User: The target is a bacterial glutaredoxin domain-containing protein, possibly just one domain of it: MEFLLFTYPNCPKCEELKKYLKETNFEGQECSLVLKESKIKIREFLKFIKRDDKGAVIIPTLILQEDGQAVAVLNNREELEDWLRSRA

The starting design is an 88-residue minibinder: GKVNDGLNEEEATEILEDEFDELAQEIQKLIQKLSPEQQQEQNQKIHPIIGMWVAQDADEEEYYKKMQKMIKELKEMLKEVKKLAKKD

Computed backbone of the complex, before any changes:
């Protein structure tokens, strides 16, 4: 299981999700949307990514991948906890 | 004419991407001068704008107009952050 975590500075939900990910065995990387490369990277996943009522990408966005395929798109710790429980 | 003054769609889009990034970087630099409470408030305001920007699909109608609108929003935010930074 690998992850891509899209974040932005001063984001309590991002910090909470990062903290919880360290409790997992998942390998991955944080992609800060301050960086142009991260903005380009997240657009590869726009068809999978959840948007708010105004159409904005939700920060944070966590993408979980198995065998190079996105298997989950999650936006907070509770969603990750629920997803992990559903797999047990 | 002036609309096509040596620019194609890719060049026009890159100019807007560069302008957006420059505005966002300037805002972040000024935010660093604010109190911790104000930094958190201002970054929470910029998060939805970043979310909308990365959500834009170049194939959509009115893509260029939507990008210009978000740049206008950043310009207005920059004016407010400059006022806050001058009071400190």
């Amino acid at each position: 299981m690998e992850f891509l975590l899209f974040t932005y500075p001063n984001c309590p939900k991002c910090e909470e999700l990062k903290k919880y990910l360290k409790e997992t065995n998942f390998e991955g990387q944080e992609c800060s949307l301050v960086l142009k490369e991260s903005k380009i990277k997240i657009r590869e996943f726009l068809k999978f990514i959840k948007r708010d009522d105004k159409g904005a990408v939700i920060i944070p966005t966590l993408i979980l991948q198995e065998d190079g395929q996105a298997v989950a798109v999650l936006n907070n710790r509770e969603e990750l906890e629920d997803w992990l429980r559903s797999r047990a | 004419g002036k609309v096509n003054d040596g620019l194609n769609e890719e060049e026009a889009t890159e100019i807007l991407e560069d302008e957006f990034d420059e505005l966002a970087q300037e805002i972040q630099k000024l935010i660093q001068k604010l109190s911790p409470e104000q930094q958190q408030e201002q970054n929470q305001k910029i998060h939805p704008i970043i979310g909308m920007w990365v959500a834009q699909d170049a194939d959509e109608e009115e893509y260029y107009k939507k990008m210009q609108k978000m740049i206008k929003e950043l310009k207005e935010m920059l004016k407010e952050v400059k006022k806050l930074a001058k009071k400190d």

How does it sit on the target?

Reply: Every structure and outcome here is computed, so none reflects a measured affinity. The binder's second helix supplies most of the interface. Its Ile46, His47 and Ile50 gather around target Tyr8, its Gly51 makes a backbone-to-backbone hydrogen bond with target Val57, and its Val54 rests against target Lys39, Ile42 and Val57. From the first helix, Glu17 and Asp21 form salt bridges with target Arg43 and Lys39, respectively.

User: The first trial is I50L, at a binder isoleucine touching target Tyr8 and Leu33. Does the variant hold on as well as before?

Reply: No, it is predicted to hold on less well, and it has no reliable pose. Leucine is similarly hydrophobic but branches differently, so shape probably matters here.

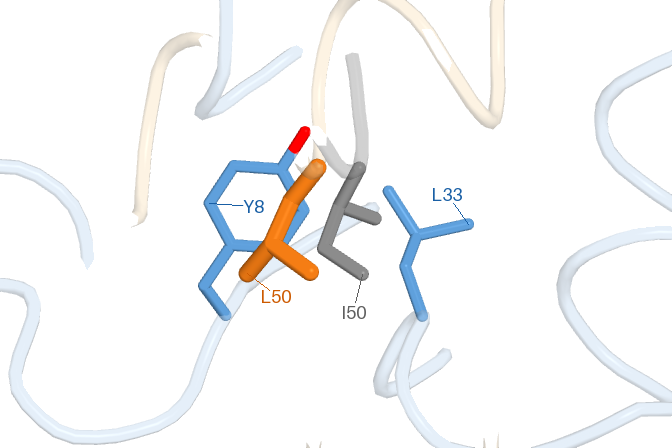
I50L is shown near target Tyr8 and Leu33, with the old side chain gray, the new one orange and target residues blue. These views use one predicted model apiece and draw its polar contacts as dashes; the discussion ignores those that don't recur across predictions.

User: Next come Q40D, G51M and V54Y. Binder Gln40 grazes target Pro12, Gly51 bonds to target Val57, and Val54 meets target Lys39, Ile42, Val57 and Arg43. Is binding up, down or flat?

Reply: Far down in the prediction, with no trustworthy placement. Two larger side chains may crowd a close-fitting surface, though no single substitution can be blamed.

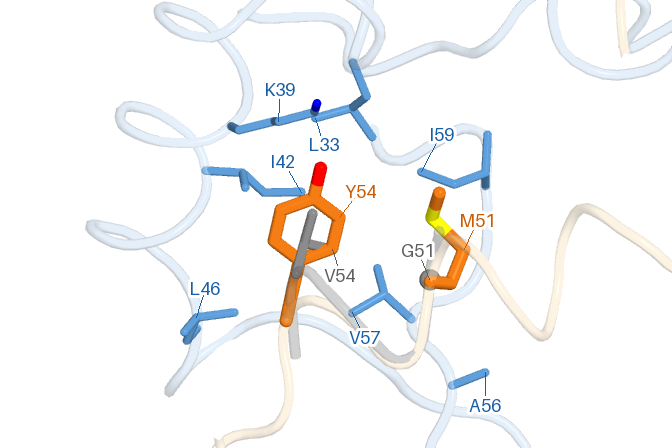
V54Y and G51M are shown with target residues including Lys39, Ile42 and Val57.

User: Is I50D, replacing the isoleucine against target Tyr8 and Leu33, likely to strengthen binding?

Reply: No, it is expected to weaken it. The pose is uncertain, but burying a charge against those hydrophobic side chains would plausibly be costly.

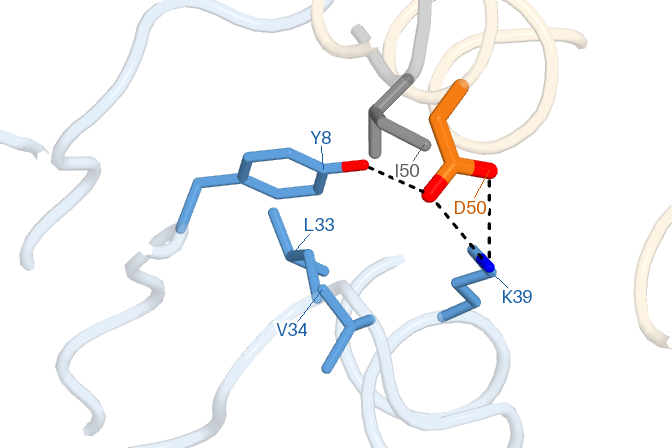
I50D is shown with target Tyr8, Leu33, Val34 and Lys39.

User: Binder Met52 lies over target Gly55 and Ala56. In what direction, if any, would M52Q move binding?

Reply: Predicted binding stays about level, and the substitution is not kept. Gln52 touches only target Ala56, and binder Ile46 leaves target Tyr8. This position seems to tolerate a flexible polar side chain.

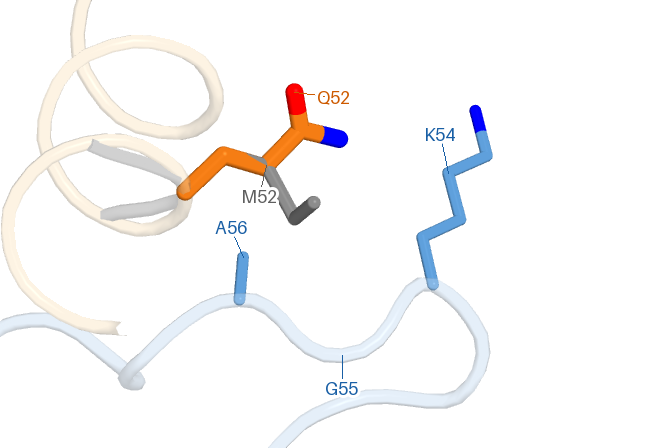
M52Q is shown with target Lys54, Gly55 and Ala56.

User: Binder Asp18 brushes target Lys36, Ile46 touches target Tyr8, and Met52 covers target Gly55 and Ala56. Does combining D18E, I46V and M52F gain or lose affinity?

Reply: It loses predicted affinity. Glu18 and Val46 make no lasting contact, Phe52 keeps methionine's partners, and binder Gln28 gains a hydrogen bond to target Asn10. These contacts do not clearly explain the loss.

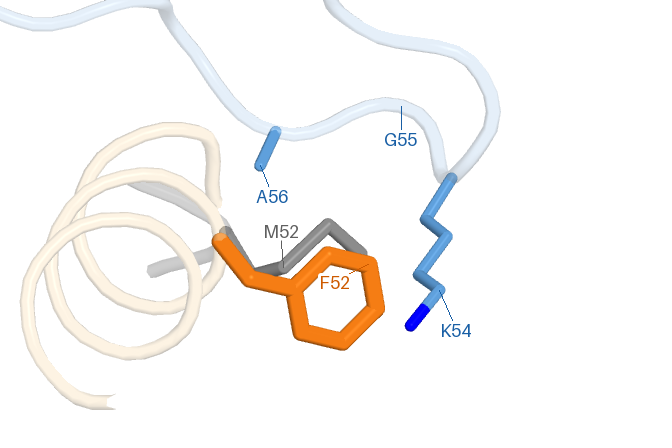
M52F is shown with target Lys54, Gly55 and Ala56.

User: Could I50T, at the contact with target Tyr8 and Leu33, give a tighter hold?

Reply: No, the modelled hold is much looser, with no dependable pose. Threonine branches like isoleucine but is smaller and polar, suggesting that branching cannot replace hydrophobic bulk.

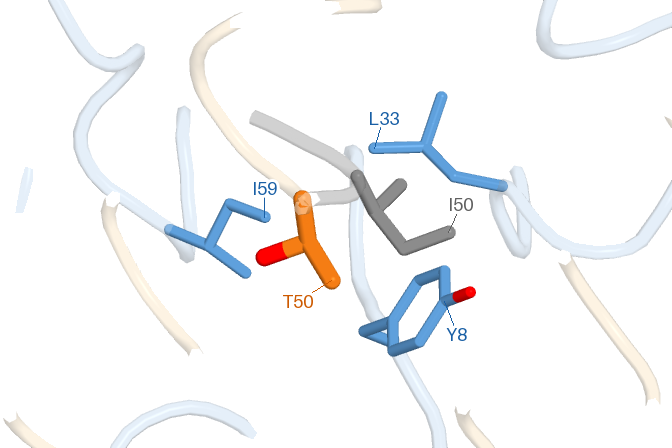
I50T is shown with target Tyr8, Leu33 and Ile59.

User: G51F replaces the glycine paired with the backbone of target Val57. Does the binder still hold on as well?

Reply: No, its predicted hold is weaker, and its placement is unresolved. A phenyl ring probably obstructs the close approach of the two backbones.

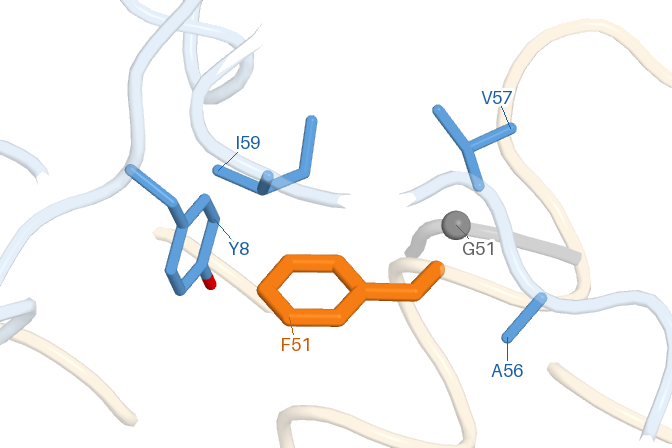
G51F is shown with target Tyr8, Ala56, Val57 and Ile59.

User: I46V alone shortens a side chain touching target Tyr8. Up, down or flat?

Reply: Roughly flat in the prediction, so the starting design remains the current lead. Val46 loses the contact, while binder Gln28 gains a hydrogen bond to target Asn10. The earlier loss with I46V therefore probably involves D18E, M52F or the combination.

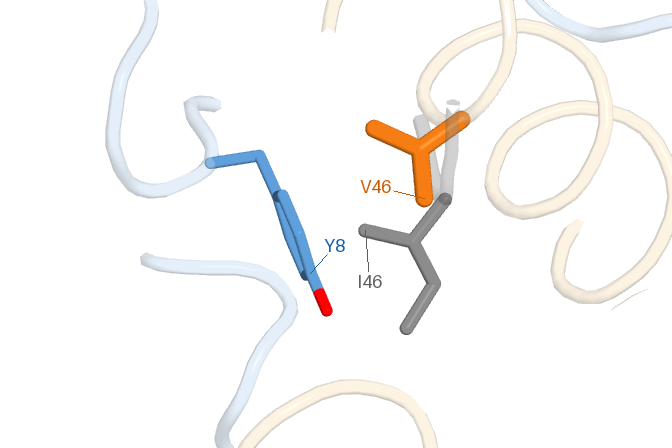
I46V is shown with target Tyr8.

User: Binder Asn43 touches target Asn10, while the backbones of Gly51 and Trp53 bond to target Val57 and Arg43, respectively. Are N43Y, G51D and W53D together likely to strengthen binding?

Reply: No, they are predicted to weaken it, and no convincing pose emerges. Losing the glycine is a plausible cause, but this trial cannot separate the three.

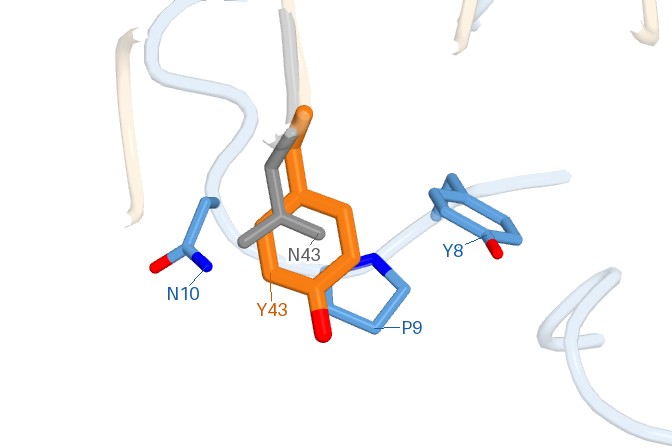
N43Y is shown with target Tyr8, Pro9 and Asn10, with the variant laid onto the earlier design's pose.

User: Binder Trp53 engages target Arg43 through a backbone hydrogen bond. Which way, if any, would W53Q move binding?

Reply: Upward, by prediction, and this variant becomes the current lead. Gln53 keeps that bond and also lies against target Lys39, hydrogen bonding to it. Its amide probably offers the lysine a polar partner that tryptophan does not.

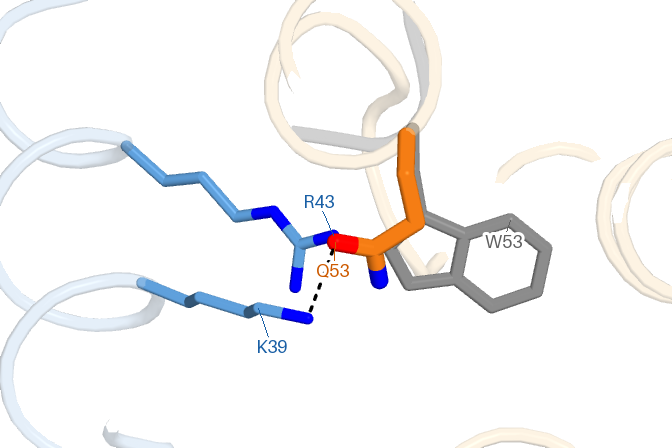
W53Q is shown with target Lys39 and Arg43.

User: Next are G6T, L30T and G51S. Binder Gly6 and Leu30 have no stable target contact, while Gly51 pairs with target Val57. Is affinity gained or lost against the current lead?

Reply: Computed affinity is lost. Ser51 keeps the pairing, but binder Ile50 loses a contact with target Ile59, and binder Gln53 and Val54 lose their backbone bonds to target Arg43. Even serine may displace the helix, although the other substitutions could contribute.

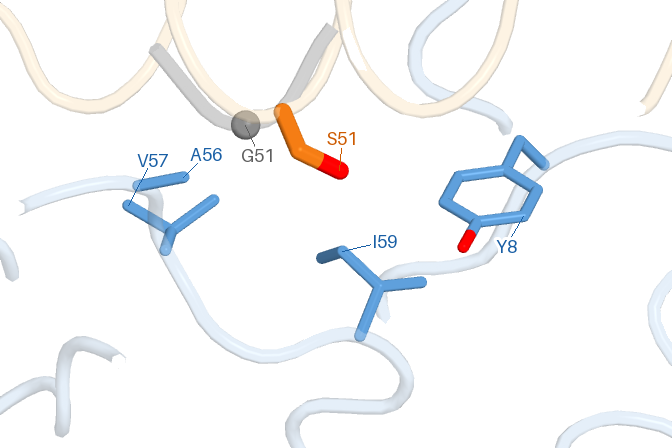
G51S is shown with target Tyr8, Ala56, Val57 and Ile59.

User: In the current lead, Gln28 rests on target Tyr8 and Pro9, loop residue Gln56 skims target Arg43, and Lys66 has no regular target partner. Could Q28R, Q56M and K66H tighten the hold?

Reply: Yes, the predicted hold is much tighter, and all three carry forward. Arg28 keeps the packing and hydrogen bonds to target Tyr8, Met56 makes a backbone bond to target Arg43, and His66 stays unengaged. Binder Ile50 and Tyr63 gain packing against target Leu33 and Arg43, respectively, although binder Val54 loses its bond to that arginine. Better seating around target Tyr8 and Arg43 may explain the gain, which belongs to the set as a whole.

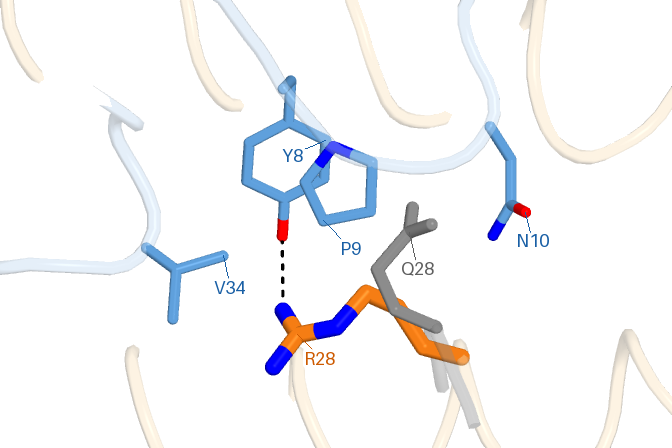
Q28R is shown with target Tyr8, Pro9, Asn10 and Val34.

User: Binder Ala55 makes a backbone hydrogen bond to target Arg51. Does the A55L variant hold on as well as the current lead?

Reply: No, it is modelled to hold on far less well. Leu55 presses against target Arg51, Ala56 and Val57, but the hydrogen bond disappears, and binder Ile50, Met52 and Gln53 also lose contacts. The extra bulk probably shifts the helix.

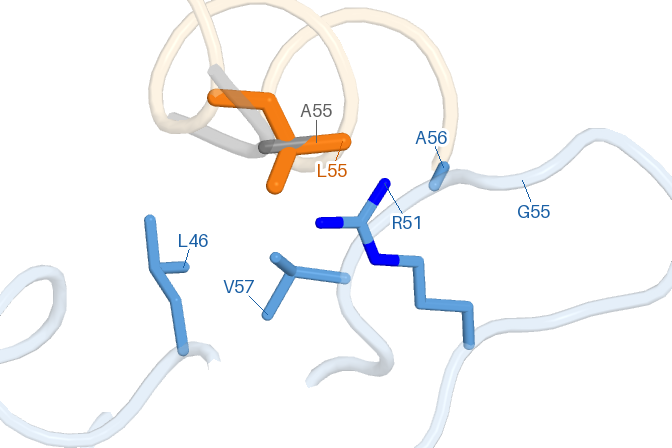
A55L is shown with target residues including Arg51, Ala56 and Val57.

User: Binder Asn43 touches target Asn10, Gly51 bonds to target Val57, and Asp57 grazes target Arg43 and Leu46. With N43H, G51S and D57P, is binding up, down or flat?

Reply: Down, as computed. His43 adds a hydrogen bond to target Asn10, Ser51 keeps its bond and leans on target Val57, and Pro57 meets target Leu46. However, binder Arg28 leaves target Tyr8 and Pro9, which may outweigh those additions.

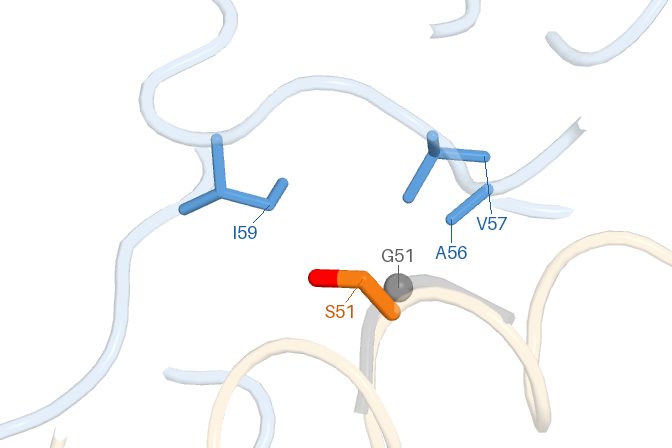
G51S is shown with target Ala56, Val57 and Ile59.

User: Binder Arg28 engages target Tyr8 and Pro9, whereas Leu7 and Glu73 lack consistent target contacts. Are L7P, R28Y and E73Q likely to strengthen binding?

Reply: No, predicted binding weakens greatly. Tyr28 touches target Pro9 and Val34 but not Tyr8, and binder Ile50 and Met52 lose some packing, despite new hydrogen bonds elsewhere. Removing arginine may matter, but proline could also disturb the first helix.

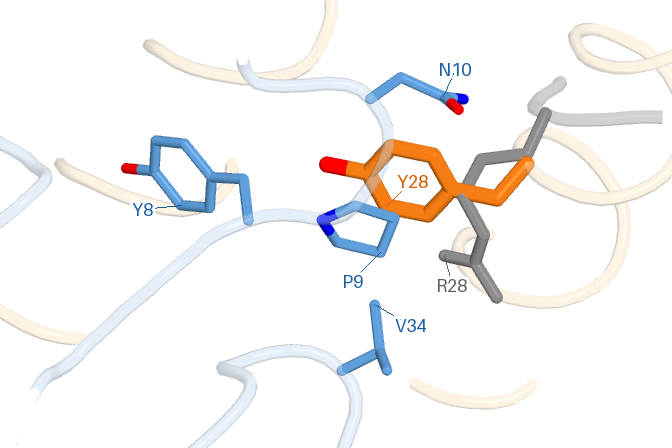
R28Y is shown with target Tyr8, Pro9, Asn10 and Val34.

User: In the current lead, Ile50 touches target Tyr8, Leu33 and Ile59. Could I50L give a tighter hold here?

Reply: No, the expected hold is far looser. Leu50 reaches only target Tyr8. Binder Gly51 gains a backbone bond to that tyrosine, but binder Arg28 loses its contacts. As the earlier leucine, aspartate and threonine variants also suggest, this patch seems to need both isoleucine's shape and its hydrophobicity.

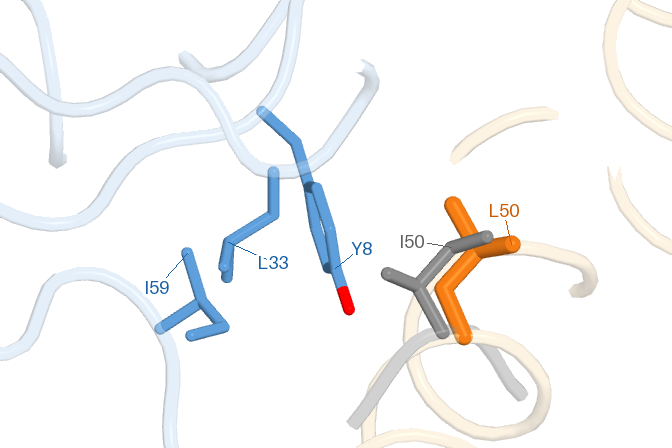
I50L is shown with target Tyr8, Leu33 and Ile59.

User: Which design comes out best overall?

Reply: The design carrying Q28R, W53Q, Q56M and K66H has a confidently modelled interface and is predicted to bind far better than the start: GKVNDGLNEEEATEILEDEFDELAQEIRKLIQKLSPEQQQEQNQKIHPIIGMQVAMDADEEEYYKHMQKMIKELKEMLKEVKKLAKKD

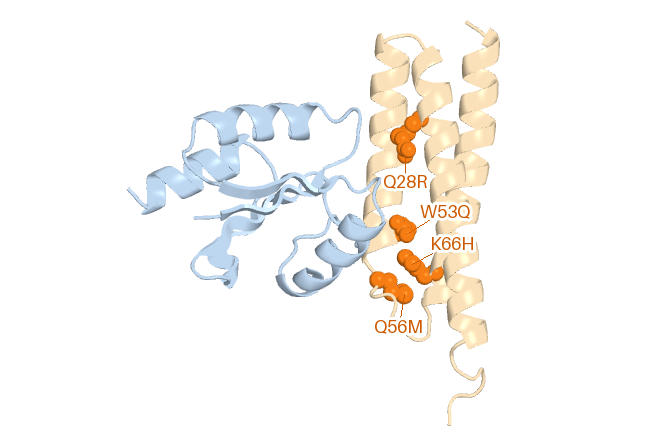
The whole final complex is shown with the target pale blue, the binder pale orange and the side chains that differ from the start as orange spheres.

User: What does this target want from a binder?

Reply: The predictions favor a closely seated second helix, with Ile50 against target Tyr8, Leu33 and Ile59, Gly51 paired with target Val57, and a small Ala55 beside target Arg51. Binder His47 and Val54 also carry the interface, though neither is varied alone.

Around that core, they favor polar partners, namely Gln53 for target Lys39 and, as part of a set with Met56 and His66, Arg28 for target Tyr8. Binder Asp18 and Asp21 pair with target Lys36 and Lys39, while binder Tyr63 and backbone groups hold target Arg43. In the starting design, position 46 tolerates valine and position 52 glutamine.

The predictions argue against reshaping Ile50 or making it polar, adding bulk at Ala55, and replacing Gly51, although only phenylalanine is tried there alone. They also disfavor local gains in contact that come at the cost of the existing hold on target Tyr8 and Arg43.